# Binding a Lupin Pectinesterase Inhibitor Domain, One Swap at a Time

The target is a pectinesterase inhibitor domain-containing protein from Lupinus, and the binder is a 91-residue minibinder.

Target sequence: MNPSTFLSILFTLSLIFISHSSLSASIINFKLYQVVCIQYGIRVSPNIKGCLEALQSDPRIPSAENYIELSIFILEQAIKNSTLSQIFLKNMMKTDPSPAIKECATQDYTGIINAFENALANVLHDPQTAINYLHRDLGYAEGKCSAALKDDPKPYFEVNVLISHVYFYTAVAELSLNHLIDQ

Starting binder sequence: SALTPEELGKKLAGVEDKDEFIEIFQSSVREYKKEHYDEDDTLKEKSDKFLKFLSKFSKAYVANGGDKNLFDDPEFFSNLFNEEFMSEFMQ

Structure prediction before any mutation:
């Protein structure tokens, strides 16, 4: 076999594969987090601007080169946000020790943080298991906090804002993880 | 009828006014949605078709000499895909 013919065939096949390869070829013009925020706008909430601003707050997220990196960076931000929210709630307990605030600040937000951490630990090896933690374990823990707040006669506007951030990070993390499964 | 991604990319590559760019893009995407969403029963399938269109548009726009740095501007990007425009895909 002529060596230059063999190399020509390999080069041609490589170009065809790169040209027709998956998402990486099709997002040369849109960054991964922009695709996720468009999906968020279509499937979850029309607030694409809020999605972009939230994700741009971590400069690693616009720089992500694949959905493994993107999913990791989003989940790390979700953990950071939920941890800061738990600190806020624990401080609120000092001035408002209602049963709802105590439950949210302790077992429920610990469950939220654990669910995000367990999802993060599975991004590389088992993205379906990562999604399952977001659907079942996180959904259960957040649902308990929301139910406890609803049963309390005092409105907790600030806590509902914290919970809305949990919903946001859950949605964008799942959208990113779905790209690893729908290949 | 709706423009193809290649026709849209050529048309938009010559547009210097950002507000004109946004209007032409959004109008063309609305026409594309009308022509293709009659064949689709679910929100997931509709959004997948829309994202596939956007992927083809991005490639055609850059290939026709468009300024890809325009999409790096968060203000331009969010005005292109503003809440009012995007809410139409929730219906």
């Amino acid at each position: 076999m002529n060596p230059s013919t063999f190399l020509s065939i390999l080069f041609t096949l490589s170009l065809i594969f790169i040209s027709h390869s998956s998402l990486s070829a099709s997002i040369i013009n849109f960054k991964l987090y922009q695709v996720v925020c468009i999906q968020y706008g279509i499937r979850v909430s029309p607030n694409i601007k809020g999605c972009l601003e939230a994700l741009q707050s971590d400069p690693r997220i616009p720089s992500a080169e694949n959905y493994i990196e993107l999913s990791i960076f989003i989940l790390e931000q979700a953990i950071k946000n939920s941890t800061l929210s738990q600190i806020f709630l624990k401080n609120m307990m000092k001035t408002d020790p209602s049963p709802a605030i105590k439950e949210c600040a302790t077992q429920d937000y610990t469950g939220i943080i654990n669910a995000f951490e367990n999802a993060l630990a599975n991004v590389l090896h088992d993205p379906q298991t990562a999604i399952n933690y977001l659907h079942r374990d996180l959904g259960y823990a957040e649902g308990k906090c929301s139910a406890a707040l609803k049963d309390d006669p005092k409105p907790y506007f600030e806590v509902n804002v914290l919970i809305s951030h949990v919903y946001f990070y859950t949605a964008v993390a799942e959208l990113s993880l779905n790209h690893l499964i729908d290949q | 009828s709706a423009l193809t991604p290649e026709e849209l990319g050529k048309k938009l590559a010559g547009v210097e006014d950002k507000d004109e760019f946004i209007e032409i893009f959004q109008s063309s995407v609305r026409e594309y949605k009308k022509e293709h969403y009659d064949e689709d029963d679910t929100l997931k399938e509709k959004s997948d078709k829309f994202l596939k269109f956007l992927s083809k548009f991005s490639k055609a726009y850059v290939a026709n000499g468009g300024d890809k740095n325009l999409f790096d501007d968060p203000e331009f990007f969010s005005n292109l895909f503003n809440e009012e425009f995007m809410s139409e895909f929730m219906q």

The structures, and every change in binding described here, were computed; none was measured at the bench.

1. When you put leucine 54 to methionine into the binder, predicted affinity for the target fell sharply. The best design so far, here the starting design, kept its leucine. Leu54 sits on the binder's third helix, where it packed against the target's Ile38. With methionine there, the model could no longer place the binder with confidence, so no new contacts can be read. Both side chains are hydrophobic, so greasiness alone doesn't explain the loss; the compact, branched shape of leucine may have suited this spot better.

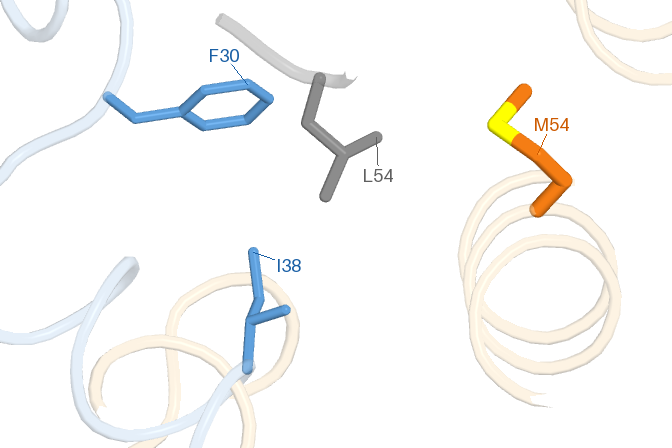
Leucine 54 to methionine, laid onto the earlier design's pose, with the old side chain in gray, the new one in orange and the target's Phe30 and Ile38 in blue. Here and below, any dashes link polar atoms that lie close in one sampled model; the text counts only contacts that most of the models share.

2. Predicted binding of the binder after phenylalanine 50 to leucine was far worse than that of the best design so far, so Phe50 stayed. This residue is also on helix 3, and its ring lay against the target's Ile38 and Ile42. The leucine variant gave no trustworthy placement on the target. A likely reason is size: leucine is smaller than phenylalanine and offers less surface to cover two isoleucines.

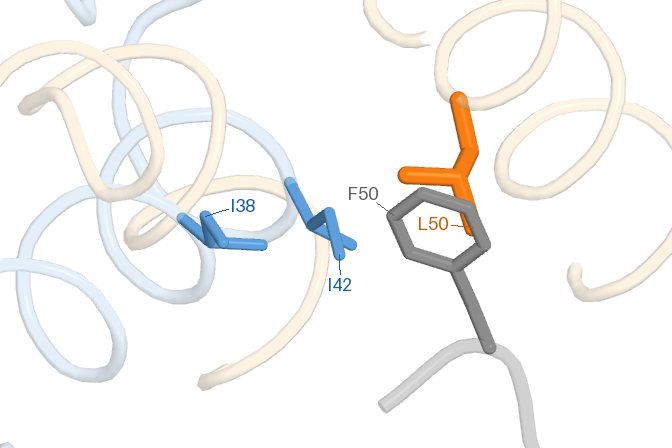
Phenylalanine 50 to leucine, laid onto the earlier design's pose, with the target's Ile38 and Ile42.

3. Shown here is the binder carrying serine 47 to leucine, which fell far short of the best design so far in predicted binding. The swap was dropped. Ser47, one helical turn before Phe50, touched the target's Ile42 and hydrogen-bonded to its Arg43. Leucine could still be greasy toward Ile42, but its side chain cannot hydrogen-bond to Arg43, which may be part of the cost. The model found no dependable arrangement for this variant.

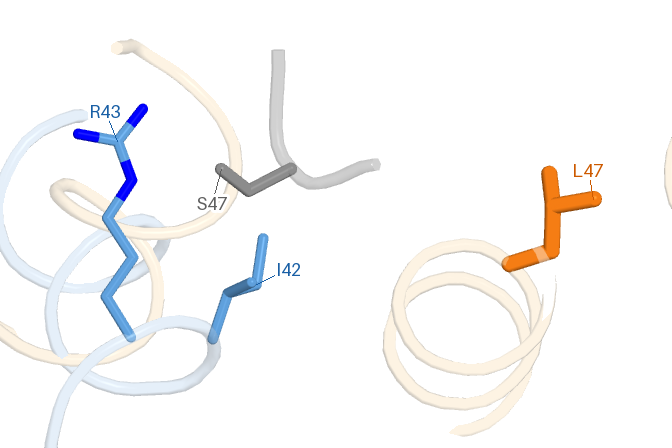
Serine 47 to leucine, laid onto the earlier design's pose, with the target's Ile42 and Arg43.

4. Phenylalanine 71 to asparagine, together with serine 87 to alanine, was predicted to be strongly unfavorable for binding. Neither swap was kept. Phe71 sits in a loop, packing on the target's Phe30 while its own backbone hydrogen-bonded to Gln34. Ser87, on helix 5, only grazed Pro46. The variant's position on the target came out uncertain. Asparagine is polar and has no aromatic ring to set against Phe30, a plausible source of trouble, though the pair was never separated.

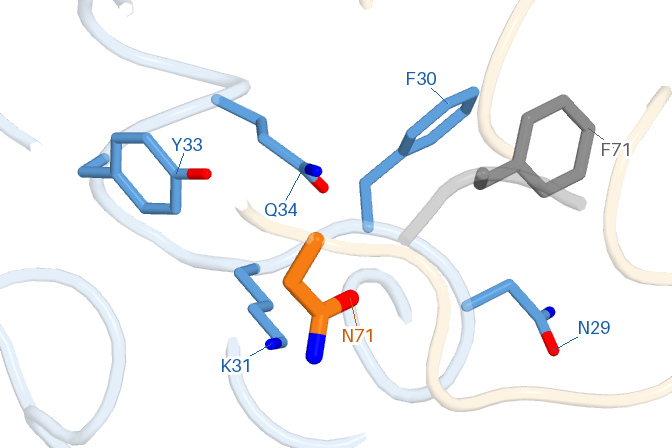
Phenylalanine 71 to asparagine, laid onto the earlier design's pose, with the target's Asn29, Phe30, Lys31, Tyr33 and Gln34.

5. Predicted binding of the target by this binder after leucine 43 to alanine improved by a large margin, and the swap was carried forward. At the start of the helix 3 contact surface, Leu43 had made only slight contact with the target's Ile42 and Arg43. Ala43 packed on Arg43, and so did the neighboring Lys44 and Ser47, while Leu51 picked up Val35. The salt bridge from the binder's Asp72 to the target's Lys31 disappeared. The smaller side chain may have let this stretch of helix sit closer to Arg43.

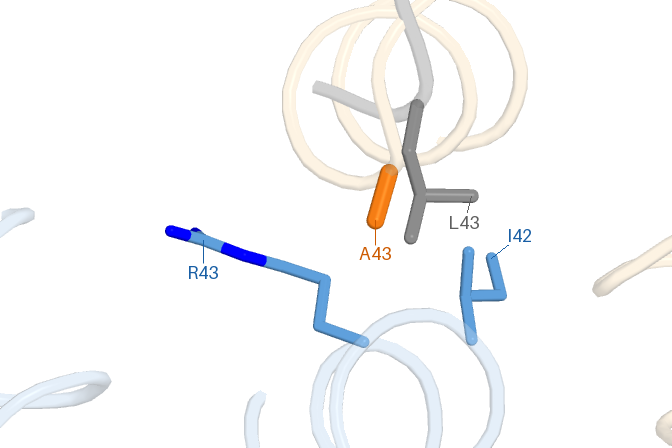
Leucine 43 to alanine, with the target's Ile42 and Arg43.

6. For serine 47 to glycine plus serine 55 to glutamine, the model expected binding to fall, and by a lot. The best design so far, now carrying Ala43, kept both serines. Ser47 had packed on the target's Ile42 and Arg43; Ser55, two turns further along helix 3, lightly touched Ile27. The docked position of the double variant was unreliable. Glycine has no side chain to contact anything and tends to loosen helices, while glutamine is much bulkier than serine. Either could have hurt, and the pair can't say which.

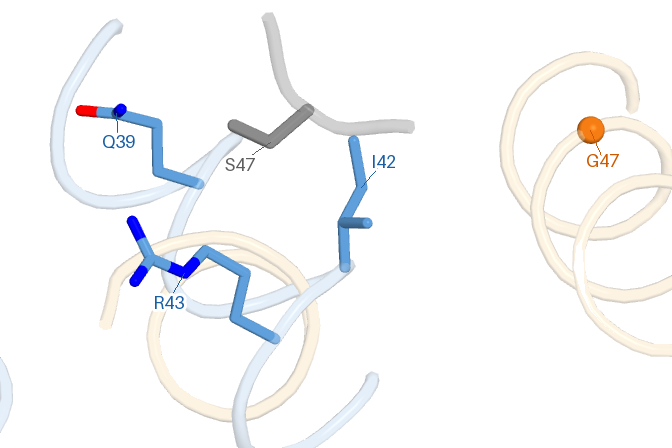
Serine 47 to glycine, laid onto the earlier design's pose, with the target's Gln39, Ile42 and Arg43.

7. When you put methionine 86 to leucine into the binder, predicted affinity for the target dropped heavily, and Met86 was retained. On helix 5, this methionine had touched the target's Gly41, Ile42, Pro46 and Ile48. Leucine held on to Gly41 and Ile48 but lost Ile42 and Pro46. Elsewhere, Asp72 regained its salt bridge with Lys31 and Phe77 reached Ile48, yet those gains did not rescue the prediction. Methionine's longer, flexible chain probably spans this patch better than leucine does.

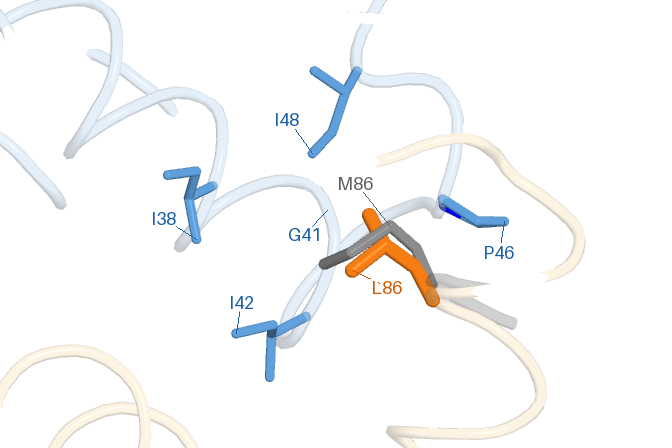
Methionine 86 to leucine, with the target's Ile38, Gly41, Ile42, Pro46 and Ile48.

8. Predicted binding of the binder after lysine 44 to tryptophan and serine 58 to isoleucine was far worse than that of the best design so far, which went forward unchanged. Lys44 had packed on the target's Arg43, and Ser58, near the other end of helix 3, on Ile28. With both swaps in, the modelled complex was too uncertain to interpret. Two small or flexible contacts had been replaced by bulky, water-avoiding side chains, and crowding is a reasonable suspicion. Which swap mattered more is unknown.

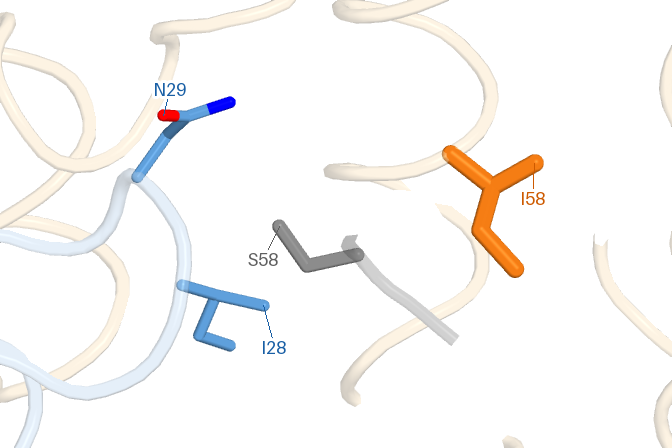
Serine 58 to isoleucine, laid onto the earlier design's pose, with the target's Ile28 and Asn29.

9. Shown here is the binder carrying alanine 43 to arginine and phenylalanine 71 to leucine, which was predicted to bind the target much less well than the best design so far. Both swaps were set aside. Ala43 had rested on the target's Arg43, so an arginine there would bring two positive charges together. Phe71 had packed on Phe30, and leucine would remove the aromatic ring. Either change might contribute, but the model gave no firm placement from which to judge.

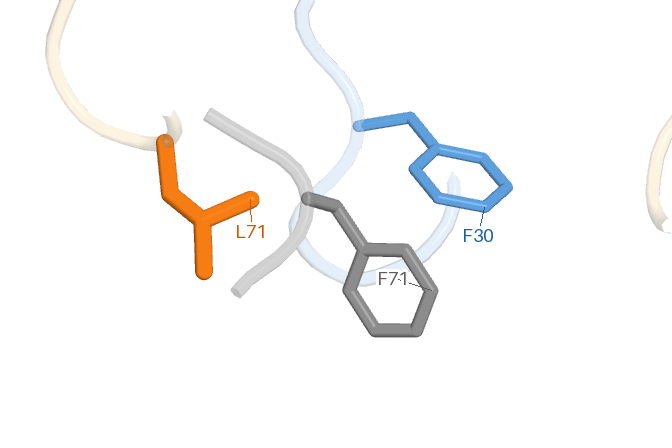
Phenylalanine 71 to leucine, laid onto the earlier design's pose, with the target's Phe30.

10. Leucine 54 to arginine, with phenylalanine 77 to tyrosine, was predicted to be highly unfavorable for binding. The best design so far kept Leu54 and Phe77. Arg54 still touched the target's Phe30 but lost Ile38. On helix 4, Tyr77 kept all of Phe77's contacts, with Phe30, Gln34, Ile38 and Leu52, and its side chain added a hydrogen bond to the backbone of Gln34. The contacts therefore point toward position 54, where a charged chain replaced a greasy one, but the swaps were not tested apart.

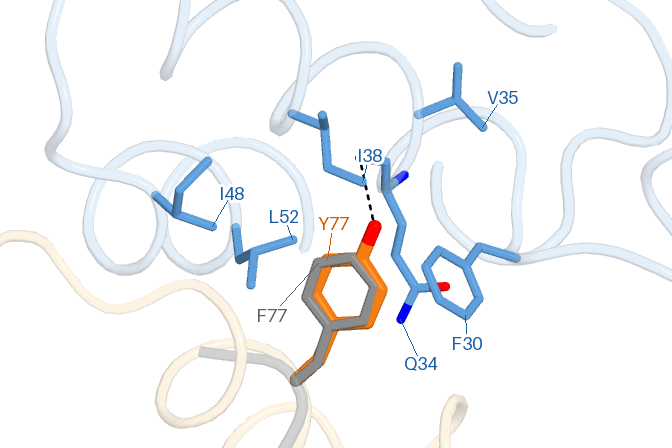
Phenylalanine 77 to tyrosine, with the target's Phe30, Gln34, Val35, Ile38, Ile48 and Leu52.

11. Predicted binding of the target by this binder after alanine 43 to threonine and phenylalanine 77 to leucine remained comparable. With no clear gain, neither swap was adopted. Thr43 packed on the target's Arg43 just as Ala43 had. Leu77 kept Phe30, Gln34 and Leu52 but gave up Ile38. Threonine is still small and leucine still hydrophobic, which may be why the pair was tolerated.

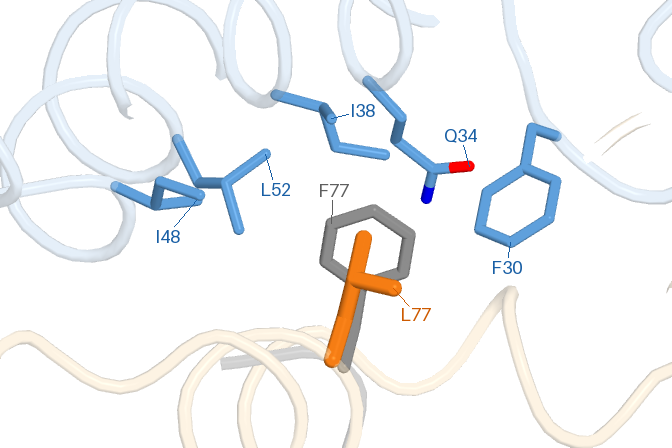
Phenylalanine 77 to leucine, with the target's Phe30, Gln34, Ile38, Ile48 and Leu52.

12. For phenylalanine 71 to arginine and phenylalanine 81 to glutamine, the model expected binding to fall steeply, and both phenylalanines stayed. Phe71 had covered the target's Phe30; Phe81, in another loop, had packed on Phe30, Ile38 and Ile48. The variant could not be positioned reliably. Two aromatic side chains had given way to a charged one and a polar one, a poor match for such a hydrophobic surface, though their separate costs remain unknown.

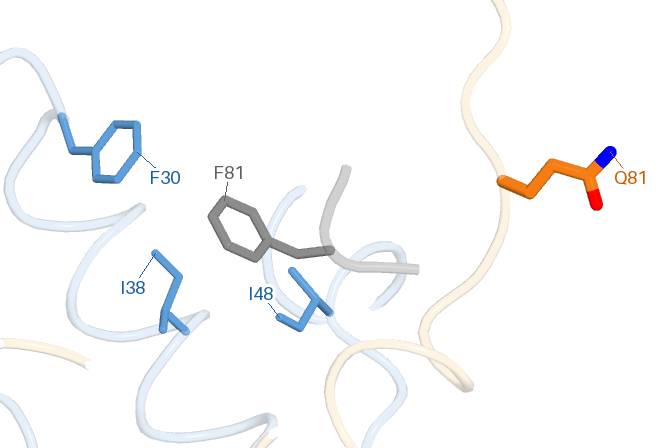
Phenylalanine 81 to glutamine, laid onto the earlier design's pose, with the target's Phe30, Ile38 and Ile48.

13. When you put serine 47 to aspartate and methionine 86 to tyrosine into the binder, predicted affinity for the target fell sharply, so the best design so far stood. Asp47 gained a salt bridge with the target's Arg43 and a hydrogen bond to Gln39. Tyr86 kept Gly41, Ile42 and Ile48 and hydrogen-bonded to the backbone of Ile38, but lost Pro46. Meanwhile Ala43 and Lys44 came off Arg43, and Phe89 came off Ile42. The new polar contacts may not have repaid that lost packing.

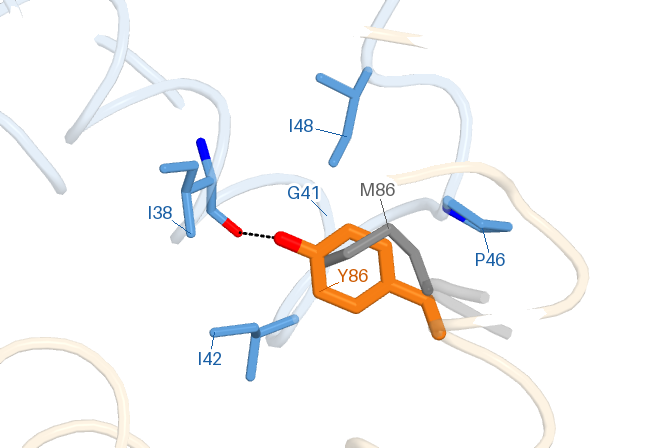
Methionine 86 to tyrosine, with the target's Ile38, Gly41, Ile42, Pro46 and Ile48.

14. Predicted binding of the binder after serine 58 to threonine and methionine 86 to leucine was far worse than that of the best design so far, and neither swap was kept. The whole binder shifted on the target. Thr58 had no lasting contact where Ser58 had packed on Ile28. Leu86 retained Gly41, Pro46 and Ile48 but lost Ile42, and Ser47 lost Ile42 too. Weaker cover over Ile42 may be part of the explanation, but the shift makes it hard to assign.

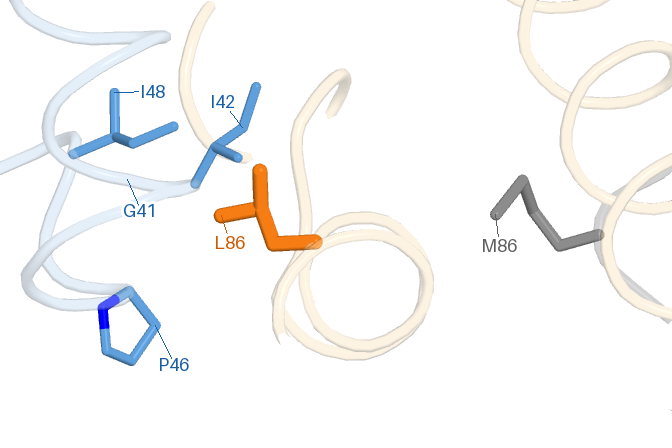
Methionine 86 to leucine, with the old binder laid onto the new pose and the target's Gly41, Ile42, Pro46 and Ile48.

15. Shown here is the binder carrying glutamate 83 to valine and methionine 90 to tyrosine, which outperformed the best design so far in predicted binding by a plain margin. Both helix 5 swaps were carried forward. Val83 packed on the target's Pro46, as Glu83 had. Tyr90 kept Ile42 and Pro46, added Val44 and Ser45, and its side chain hydrogen-bonded to the backbones of Gly41, Val44 and Ser45. Leu54 also gained Ile27. Tyrosine's mix of aromatic ring and hydroxyl probably suited this patch, though valine's share can't be separated.

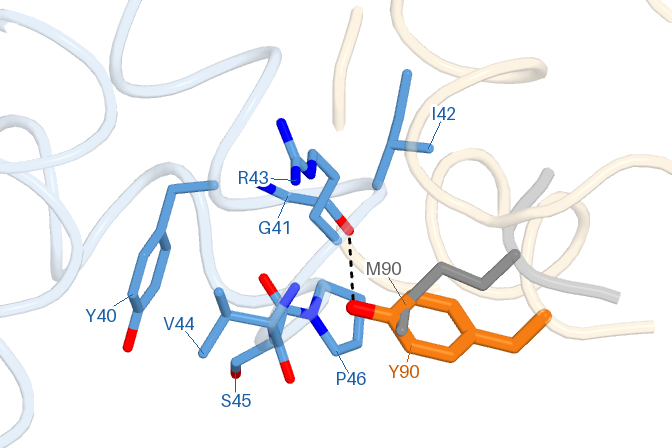
Methionine 90 to tyrosine, with the target's Tyr40, Gly41, Ile42, Arg43, Val44, Ser45 and Pro46.

16. Phenylalanine 50 to methionine was predicted to be roughly neutral for binding, and the best design so far, now with Val83 and Tyr90, kept Phe50. Met50 held the target's Ile42 but let go of Ile38. Tyr90 moved from Ile42 to Arg43 and lost its hydrogen bond to Gly41, and Phe81 lost Ile48. Those losses would suggest a weaker variant, so the contacts don't fully explain the even result. Methionine's long hydrophobic chain may have preserved enough cover.

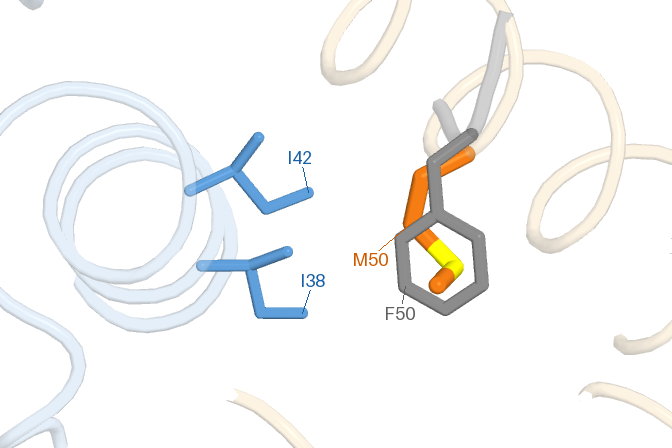
Phenylalanine 50 to methionine, with the target's Ile38 and Ile42.

17. Predicted binding of the target by this binder after alanine 43 to aspartate and serine 58 to asparagine remained comparable, and neither swap was adopted. Asp43 added a salt bridge to its packing on the target's Arg43, as opposite charges allow. Asn58 lost Ser58's hydrogen bond to the backbone of Ile28 but packed on Ile27 and Phe30. Tyr90 gained a hydrogen bond to the backbone of Ile42, while Lys59 lost Ile28. Gains and losses may roughly have cancelled.

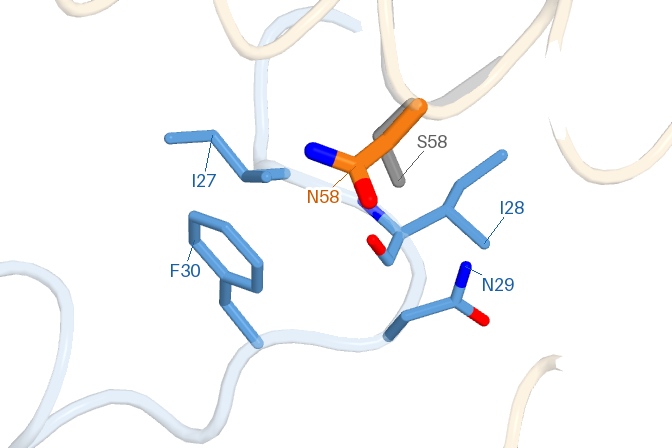
Serine 58 to asparagine, with the target's Ile27, Ile28, Asn29 and Phe30.

The overall best was therefore the design from the fifteenth variant, carrying Ala43, Val83 and Tyr90. Its predicted binding was far better than that of the starting design.

Final binder sequence: SALTPEELGKKLAGVEDKDEFIEIFQSSVREYKKEHYDEDDTAKEKSDKFLKFLSKFSKAYVANGGDKNLFDDPEFFSNLFNVEFMSEFYQ

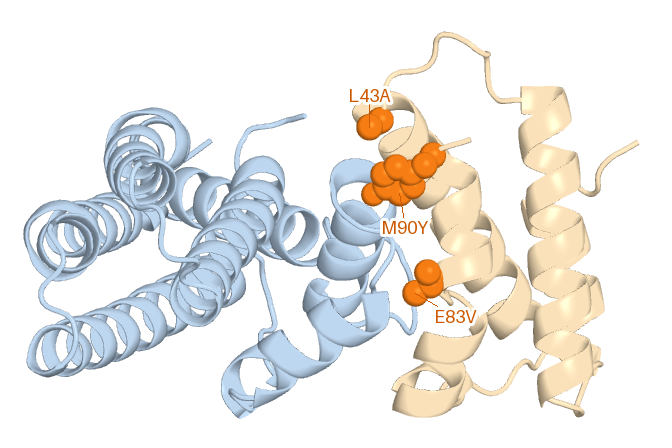
The whole final complex, with the target in pale blue, the binder in pale orange and the side chains that differ from the start as orange spheres.

So what does this target want from a binder? The predictions favor a hydrophobic core set against the target's Phe30, Ile38, Ile42 and Ile48. Position 54 favored leucine: methionine alone was costly, and arginine fared badly in a pair. Position 50 favored a large hydrophobic side chain; phenylalanine worked and methionine roughly matched it in the later design, while leucine failed in the starting one. Position 71 favored phenylalanine, since every pair that replaced it did badly. Phe81 looks worth keeping on weaker evidence, and position 77 seems to accept leucine as well as phenylalanine.

Near the target's Arg43, the predictions favor a small residue at position 43. Alanine brought a large gain, and threonine and aspartate appeared in pairs that held level; avoid arginine there, with the caution that it was tested only alongside another swap. Serine was the best choice seen at position 47. At position 58, serine or asparagine looks safer than isoleucine or threonine, again judged only from pairs.

On helix 5, keep methionine at 86, where leucine alone was clearly worse. Tyrosine at 90 is favored for reaching the target's Gly41 to Pro46 stretch, with valine at 83 as its untested-alone partner. Above all, a new hydrogen bond or salt bridge is no guarantee: several variants gained one and were still predicted to bind less well.